Scientist: A tyrosine on the target's first helix lies against two helices of our 92-residue minibinder. The target is a DUF4440 domain-containing protein from Candidatus Melainabacteria bacterium.

The target sequence is: MDTTTVQYEIQVLEDKLVEAELRPDPNFFQTYLDDNAIMVNEGNAAMMKDKVVAAHQPGAGPKFTRVEMFDMQIIDHGTAAVVVCNGEYEMPGKTHKLKFTRTWVKKPEGWRIVSGTVA

The starting binder is: MTKEEIRKALKRRLYKLLVKISRQIRRIRYKGPDKVPTLKKFLEEFEKEYEELKKLIEEYGVADEEVQKFMDDAEAPLKKLKELIEKLEASQ

Colleague: That tyrosine is the target's Y8. All structures and binding changes here come from computational predictions, not measurements.

Scientist: The binder's F70, on helix 3, rests against the target's T4, T5 and Y8, and its backbone hydrogen-bonds to Y8. What would you expect from F70->M?

Colleague: Expect weaker binding, likely. The variant has no reliable placement on the target. A flexible methionine may be a poor substitute for a flat ring.

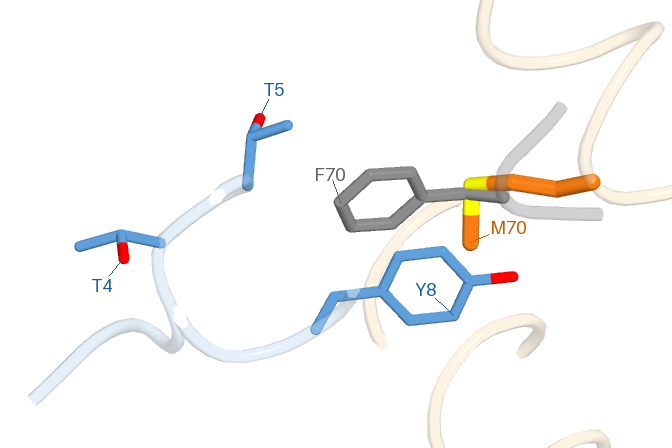
F70->M, with the old side chain gray, the new one orange and target T4, T5 and Y8 blue. Here and below, any dashes link polar atoms that lie close in one sampled model; only those that persist from model to model count as bonds in the text.

Scientist: Y30, on binder helix 1, lies against the target's R66 and hydrogen-bonds to the V67 backbone. Will the target be bound less tightly after Y30->H?

Colleague: Yes, less tightly, the prediction says. The new contacts are uncertain, but histidine may be too short to reach that backbone.

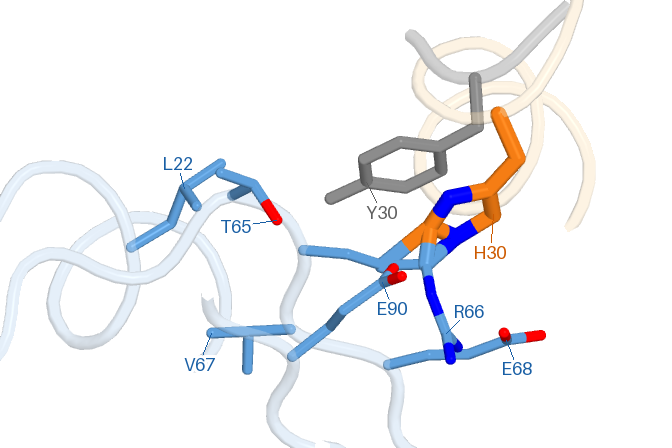
Y30->H beside target R66, V67 and E68.

Scientist: L18, on binder helix 1, touches the target's Y8 and Q11. Does the L18->M variant lose affinity?

Colleague: Yes, predicted affinity is lost, and no clear binding arrangement emerges. Perhaps a branched side chain fits better beside Y8.

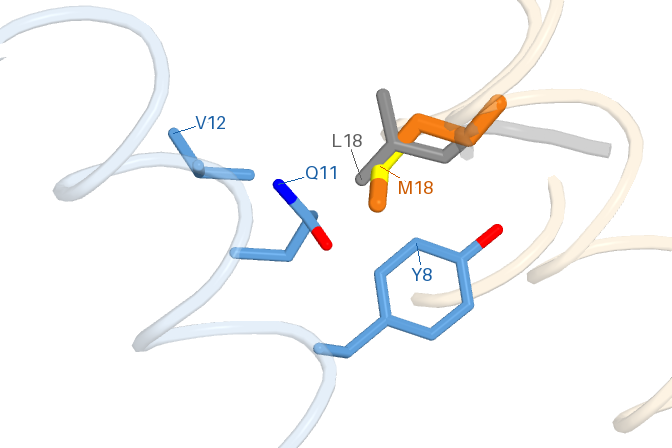
L18->M beside target Y8, Q11 and V12.

Scientist: Back at the binder tyrosine that meets the target's R66 and V67, is Y30->M a weaker or stronger partner?

Colleague: Weaker, it appears from the prediction, with no dependable pose. Like histidine, methionine lacks tyrosine's hydroxyl-tipped ring, which may provide both packing and the backbone bond.

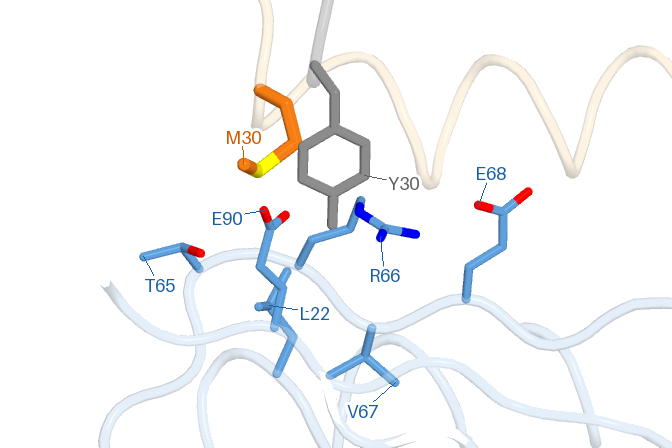
Y30->M beside target R66, V67 and E68.

Scientist: What would you expect if F70->R replaced the binder's ring against target T4, T5 and Y8?

Colleague: Expect weaker binding, likely. The placement is uncertain, but a flexible, charged side chain probably suits those threonine methyls and that tyrosine ring less well.

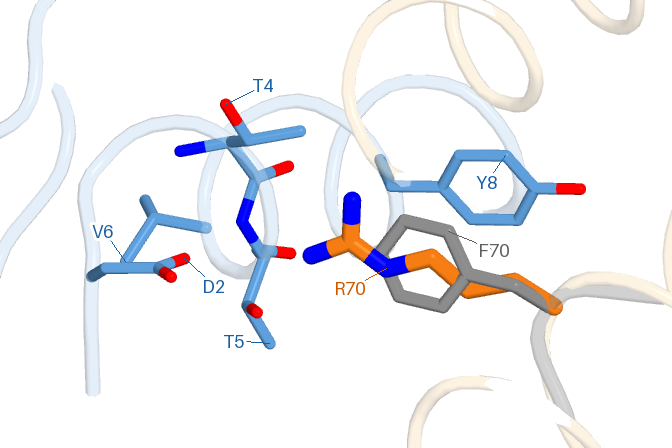
F70->R laid onto the earlier design's pose, near target T4, T5 and Y8.

Scientist: E66, on binder helix 3, touches and hydrogen-bonds to the target's T5. Will binding be less tight after E66->A?

Colleague: Yes, less tight, as modelled, and without trustworthy contacts to inspect. The position may prefer a polar or acidic group.

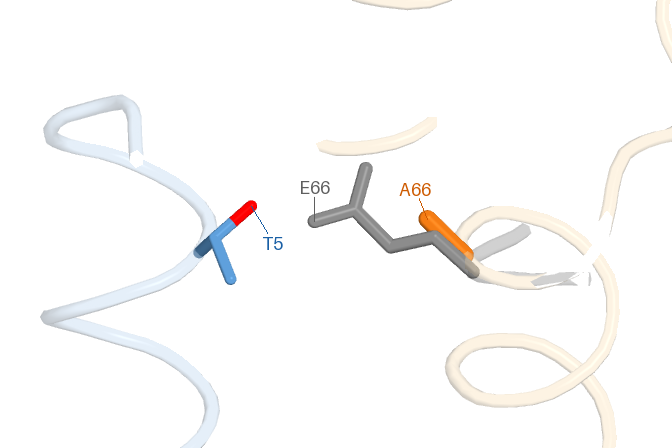
E66->A laid onto the earlier design's pose, near target T5.

Scientist: S22, on binder helix 1, hydrogen-bonds to the target's D15. Does S22->E cost affinity?

Colleague: Yes, computed affinity falls. The pose is unresolved, though a larger, negative side chain would plausibly repel D15. The starting design remains the current lead.

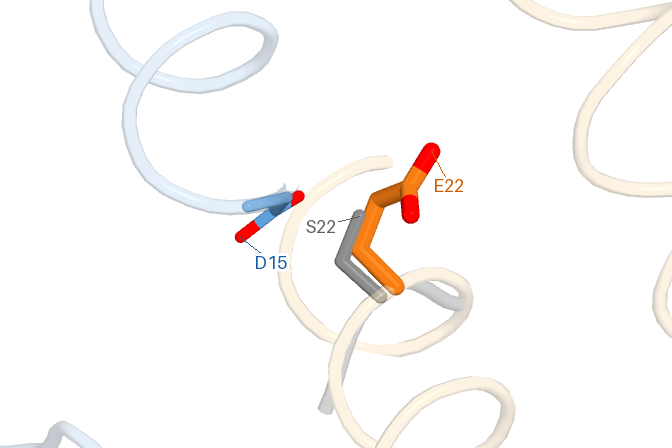
S22->E beside target D15.

Scientist: Y15, on binder helix 1, sits against the target's Q7, Y8 and Q11. Does Y15->F make a weaker or stronger partner?

Colleague: Far stronger, by prediction, and it becomes the current lead. F15 meets the target's T4, Q7 and Y8. The binder's K11 gains contact with T4 and its D73 a hydrogen bond to Y8, while its F70 and A74 lose their backbone bonds to Y8, and F70 leaves T5. Burying an unpaired hydroxyl is costly, so removing it may let the ring settle and the interface shift around it.

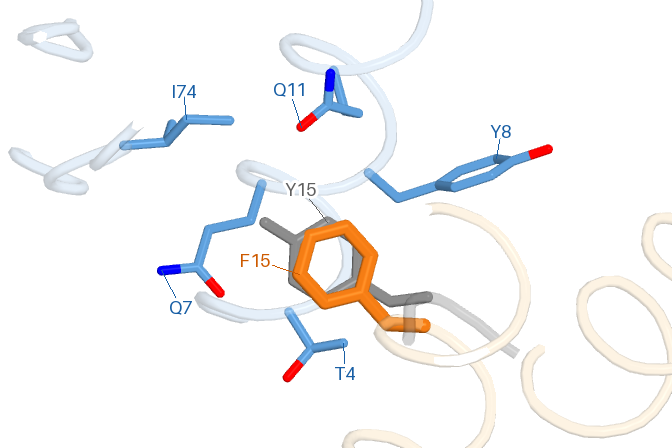
Y15->F among target T4, Q7, Y8 and Q11.

Scientist: In that lead, R12 on binder helix 1 only grazes the target's T4. What would you expect from R12->Q?

Colleague: Expect stronger binding, probably, so the mutation is kept. Q12 hydrogen-bonds to the target's T4 and Q7, and the binder's F15 now reaches Q11. A shorter amide, able to donate and accept hydrogen bonds, seems better matched to these neutral polar neighbours.

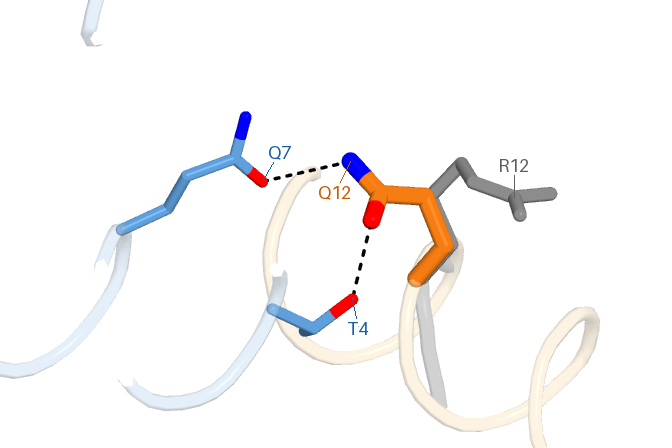
R12->Q beside target T4 and Q7.

Scientist: R26, on binder helix 1, forms a salt bridge with the target's D15. Will the target be held less tightly after R26->H?

Colleague: No, about equally tightly in the prediction. H26 touches the target's V18 and hydrogen-bonds to E19 and the V67 backbone, which may offset the lost bridge. The current lead keeps R26.

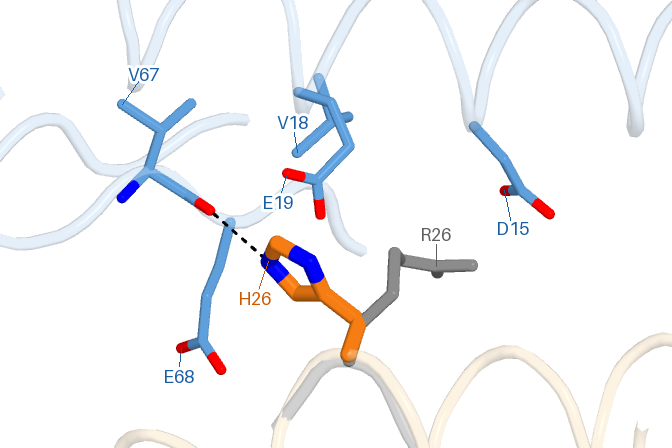
R26->H among target D15, V18, E19 and V67.

Scientist: The binder's E66 still bonds to target T5, and now sits near the target's D2, another negative charge. Does E66->D lose affinity?

Colleague: No, it gains predicted affinity and joins the current lead. D66 loses the T5 bond and stays near D2, so the contacts don't explain the gain. Given the alanine result, a short acid may suit this spot for reasons other than that bond.

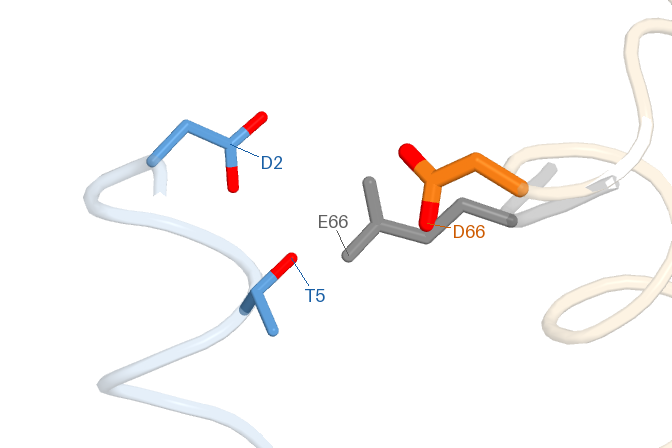
E66->D beside target D2 and T5.

Scientist: The binder's F15 nestles among target T4, Q7, Y8 and Q11. Is F15->I a weaker or stronger partner?

Colleague: Far weaker, the prediction suggests, with no convincing pose. Isoleucine is hydrophobic too, but probably cannot cover the surface the ring does.

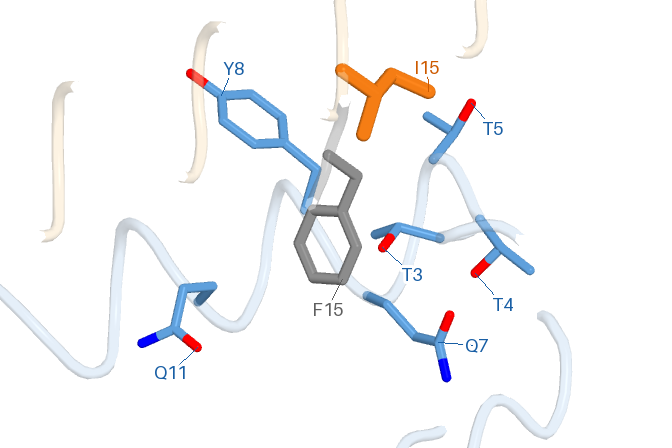
F15->I among target T4, Q7, Y8 and Q11.

Scientist: What would you expect if F15->Q replaced that same ring?

Colleague: Expect much weaker binding, again without a settled placement. Taken with tyrosine and isoleucine, this suggests the site favors a side chain both flat and nonpolar.

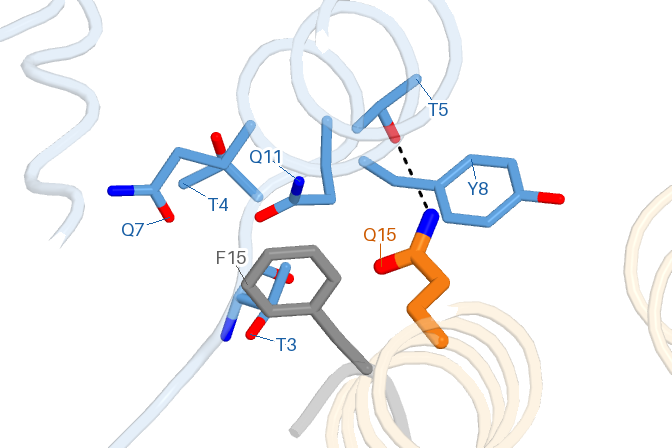
F15->Q among target T4, Q7, Y8 and Q11.

Scientist: K11, on binder helix 1, forms a salt bridge with the target's D2, touches T4 and hydrogen-bonds to T5. Will binding be less tight after K11->H?

Colleague: Yes, far less tight, as computed. The contacts cannot be assigned reliably, but histidine is shorter and mostly neutral, so it probably cannot replace the bridge.

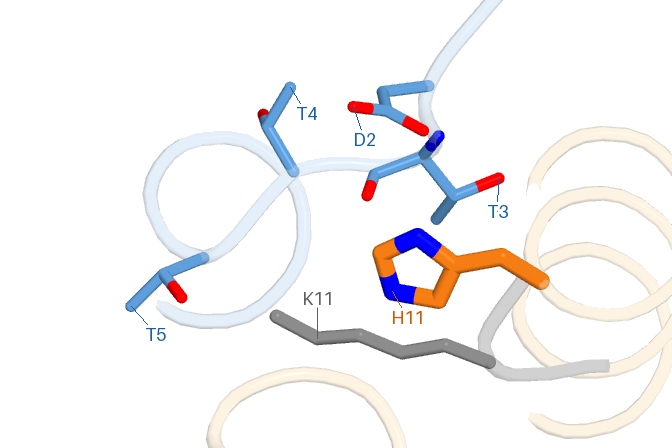
K11->H beside target D2, T4 and T5.

Scientist: Does K11->Y, replacing the same bridging lysine, lose affinity?

Colleague: Yes, predicted affinity drops sharply. Y11 touches the target's D2 and T4 and still bonds to T5, but the salt bridge is gone. The binder's acidic E4 comes near D2 as D66 moves away, its F70 leaves T4, and its D73 stops resting on Y8. Both replacements point to the positive charge mattering.

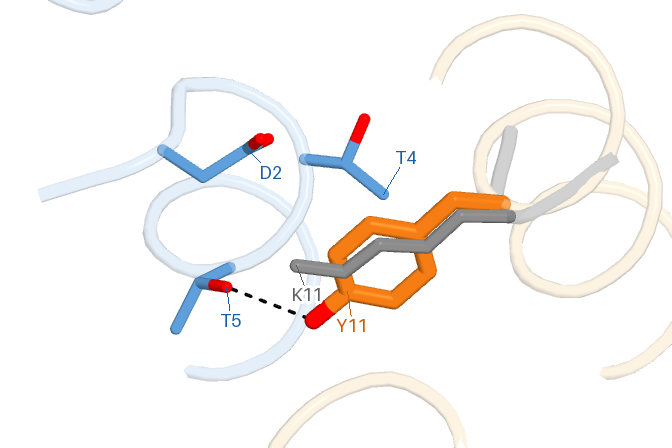
K11->Y beside target D2, T4 and T5.

Scientist: The binder's L18 now touches just the target's Y8. Is L18->I a weaker or stronger partner?

Colleague: Stronger, it appears from the prediction, and it is carried forward. I18 also touches Y8, so the contacts give no clear reason. Branching nearer the backbone may present a firmer surface than leucine or flexible methionine.

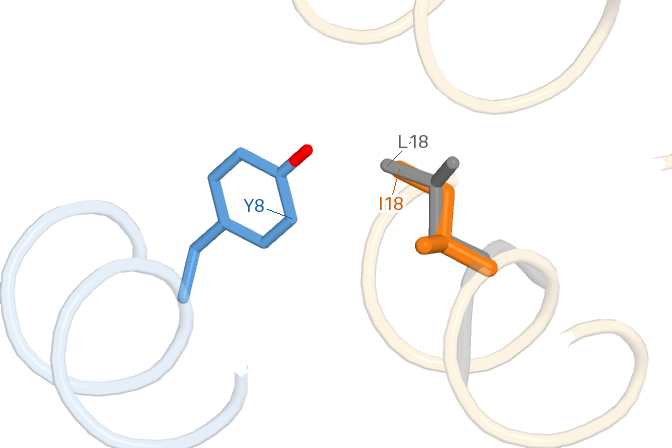
L18->I beside target Y8.

Scientist: P77, on binder helix 3, makes no consistent contact with the target. What would you expect from P77->K?

Colleague: Expect roughly unchanged binding, so P77 stays. K77 finds no lasting partner either, which may be why. Hydrogen bonds from binder Q12 to target Q7 and from binder R23 to the target's M69 backbone disappear, but so does D66's unfavorable closeness to D2.

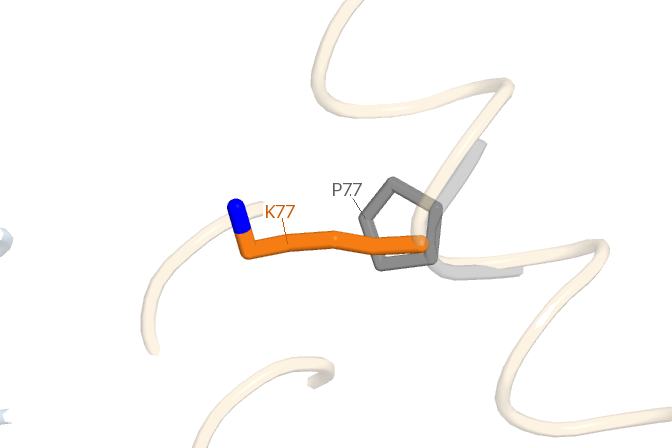
P77->K, with no target residue close enough to draw.

Scientist: In the current lead, F70 lies against the target's T4 and Y8. Will the target be bound less tightly after F70->M in this round?

Colleague: Yes, far less tightly, as modelled, so F70 stays. M70 keeps Y8 but loses T4, and the binder's D66 moves away from target D2. The ring probably spans T4 and Y8 in a way methionine cannot.

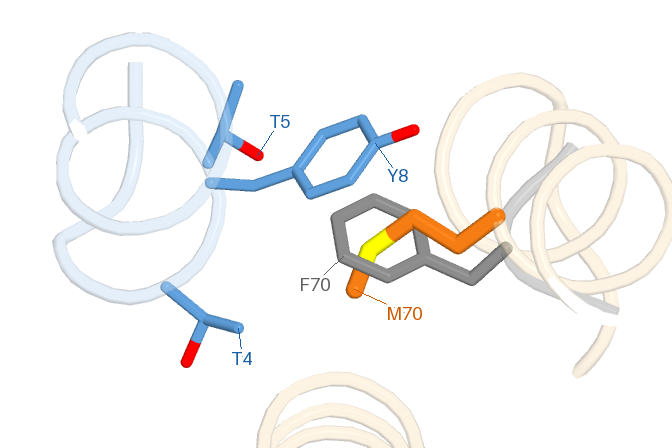
F70->M beside target T4, T5 and Y8.

Scientist: Which design comes out best overall?

Colleague: The one carrying R12->Q/Y15->F/L18->I/E66->D. It is predicted to bind far better than the start, with a confidently modelled interface.

Its sequence is: MTKEEIRKALKQRLFKLIVKISRQIRRIRYKGPDKVPTLKKFLEEFEKEYEELKKLIEEYGVADEDVQKFMDDAEAPLKKLKELIEKLEASQ

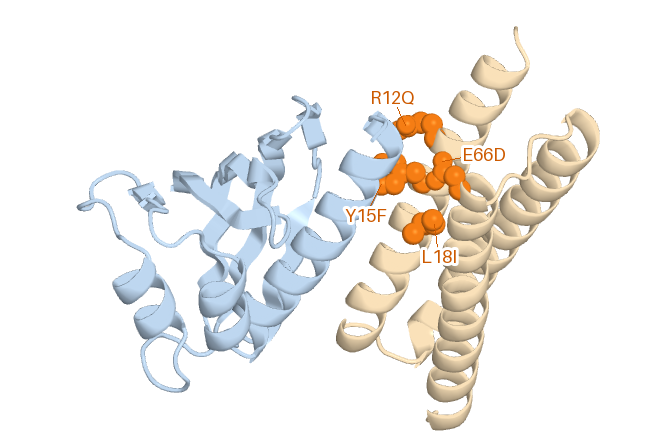
The whole final complex, with the target pale blue, the binder pale orange and side chains that differ from the start as orange spheres.

Scientist: So what does this target want from a binder?

Colleague: The predictions favor well-shaped nonpolar packing around the target's T4 and Y8, with phenylalanine at binder positions 15 and 70 and isoleucine at 18. Around that patch they favor lysine at 11 to pair with the target's D2, glutamine at 12 to bond with T4 and Q7, and aspartate at 66, though its advantage is unexplained. Farther along helix 1, they favor tyrosine at 30 against the target's R66 and V67. Binder arginines 26, 27 and 29 pair with the target's D15, E68 and E19, though histidine does about as well at 26.

They disfavor replacing the rings at 15 or 70 with nonaromatic side chains, having a hydroxyl on the ring at 15, and removing the charge at 11. In the starting design, they also disfavor methionine at 18, histidine or methionine at 30, alanine at 66, and glutamate at 22, facing the target's acidic D15.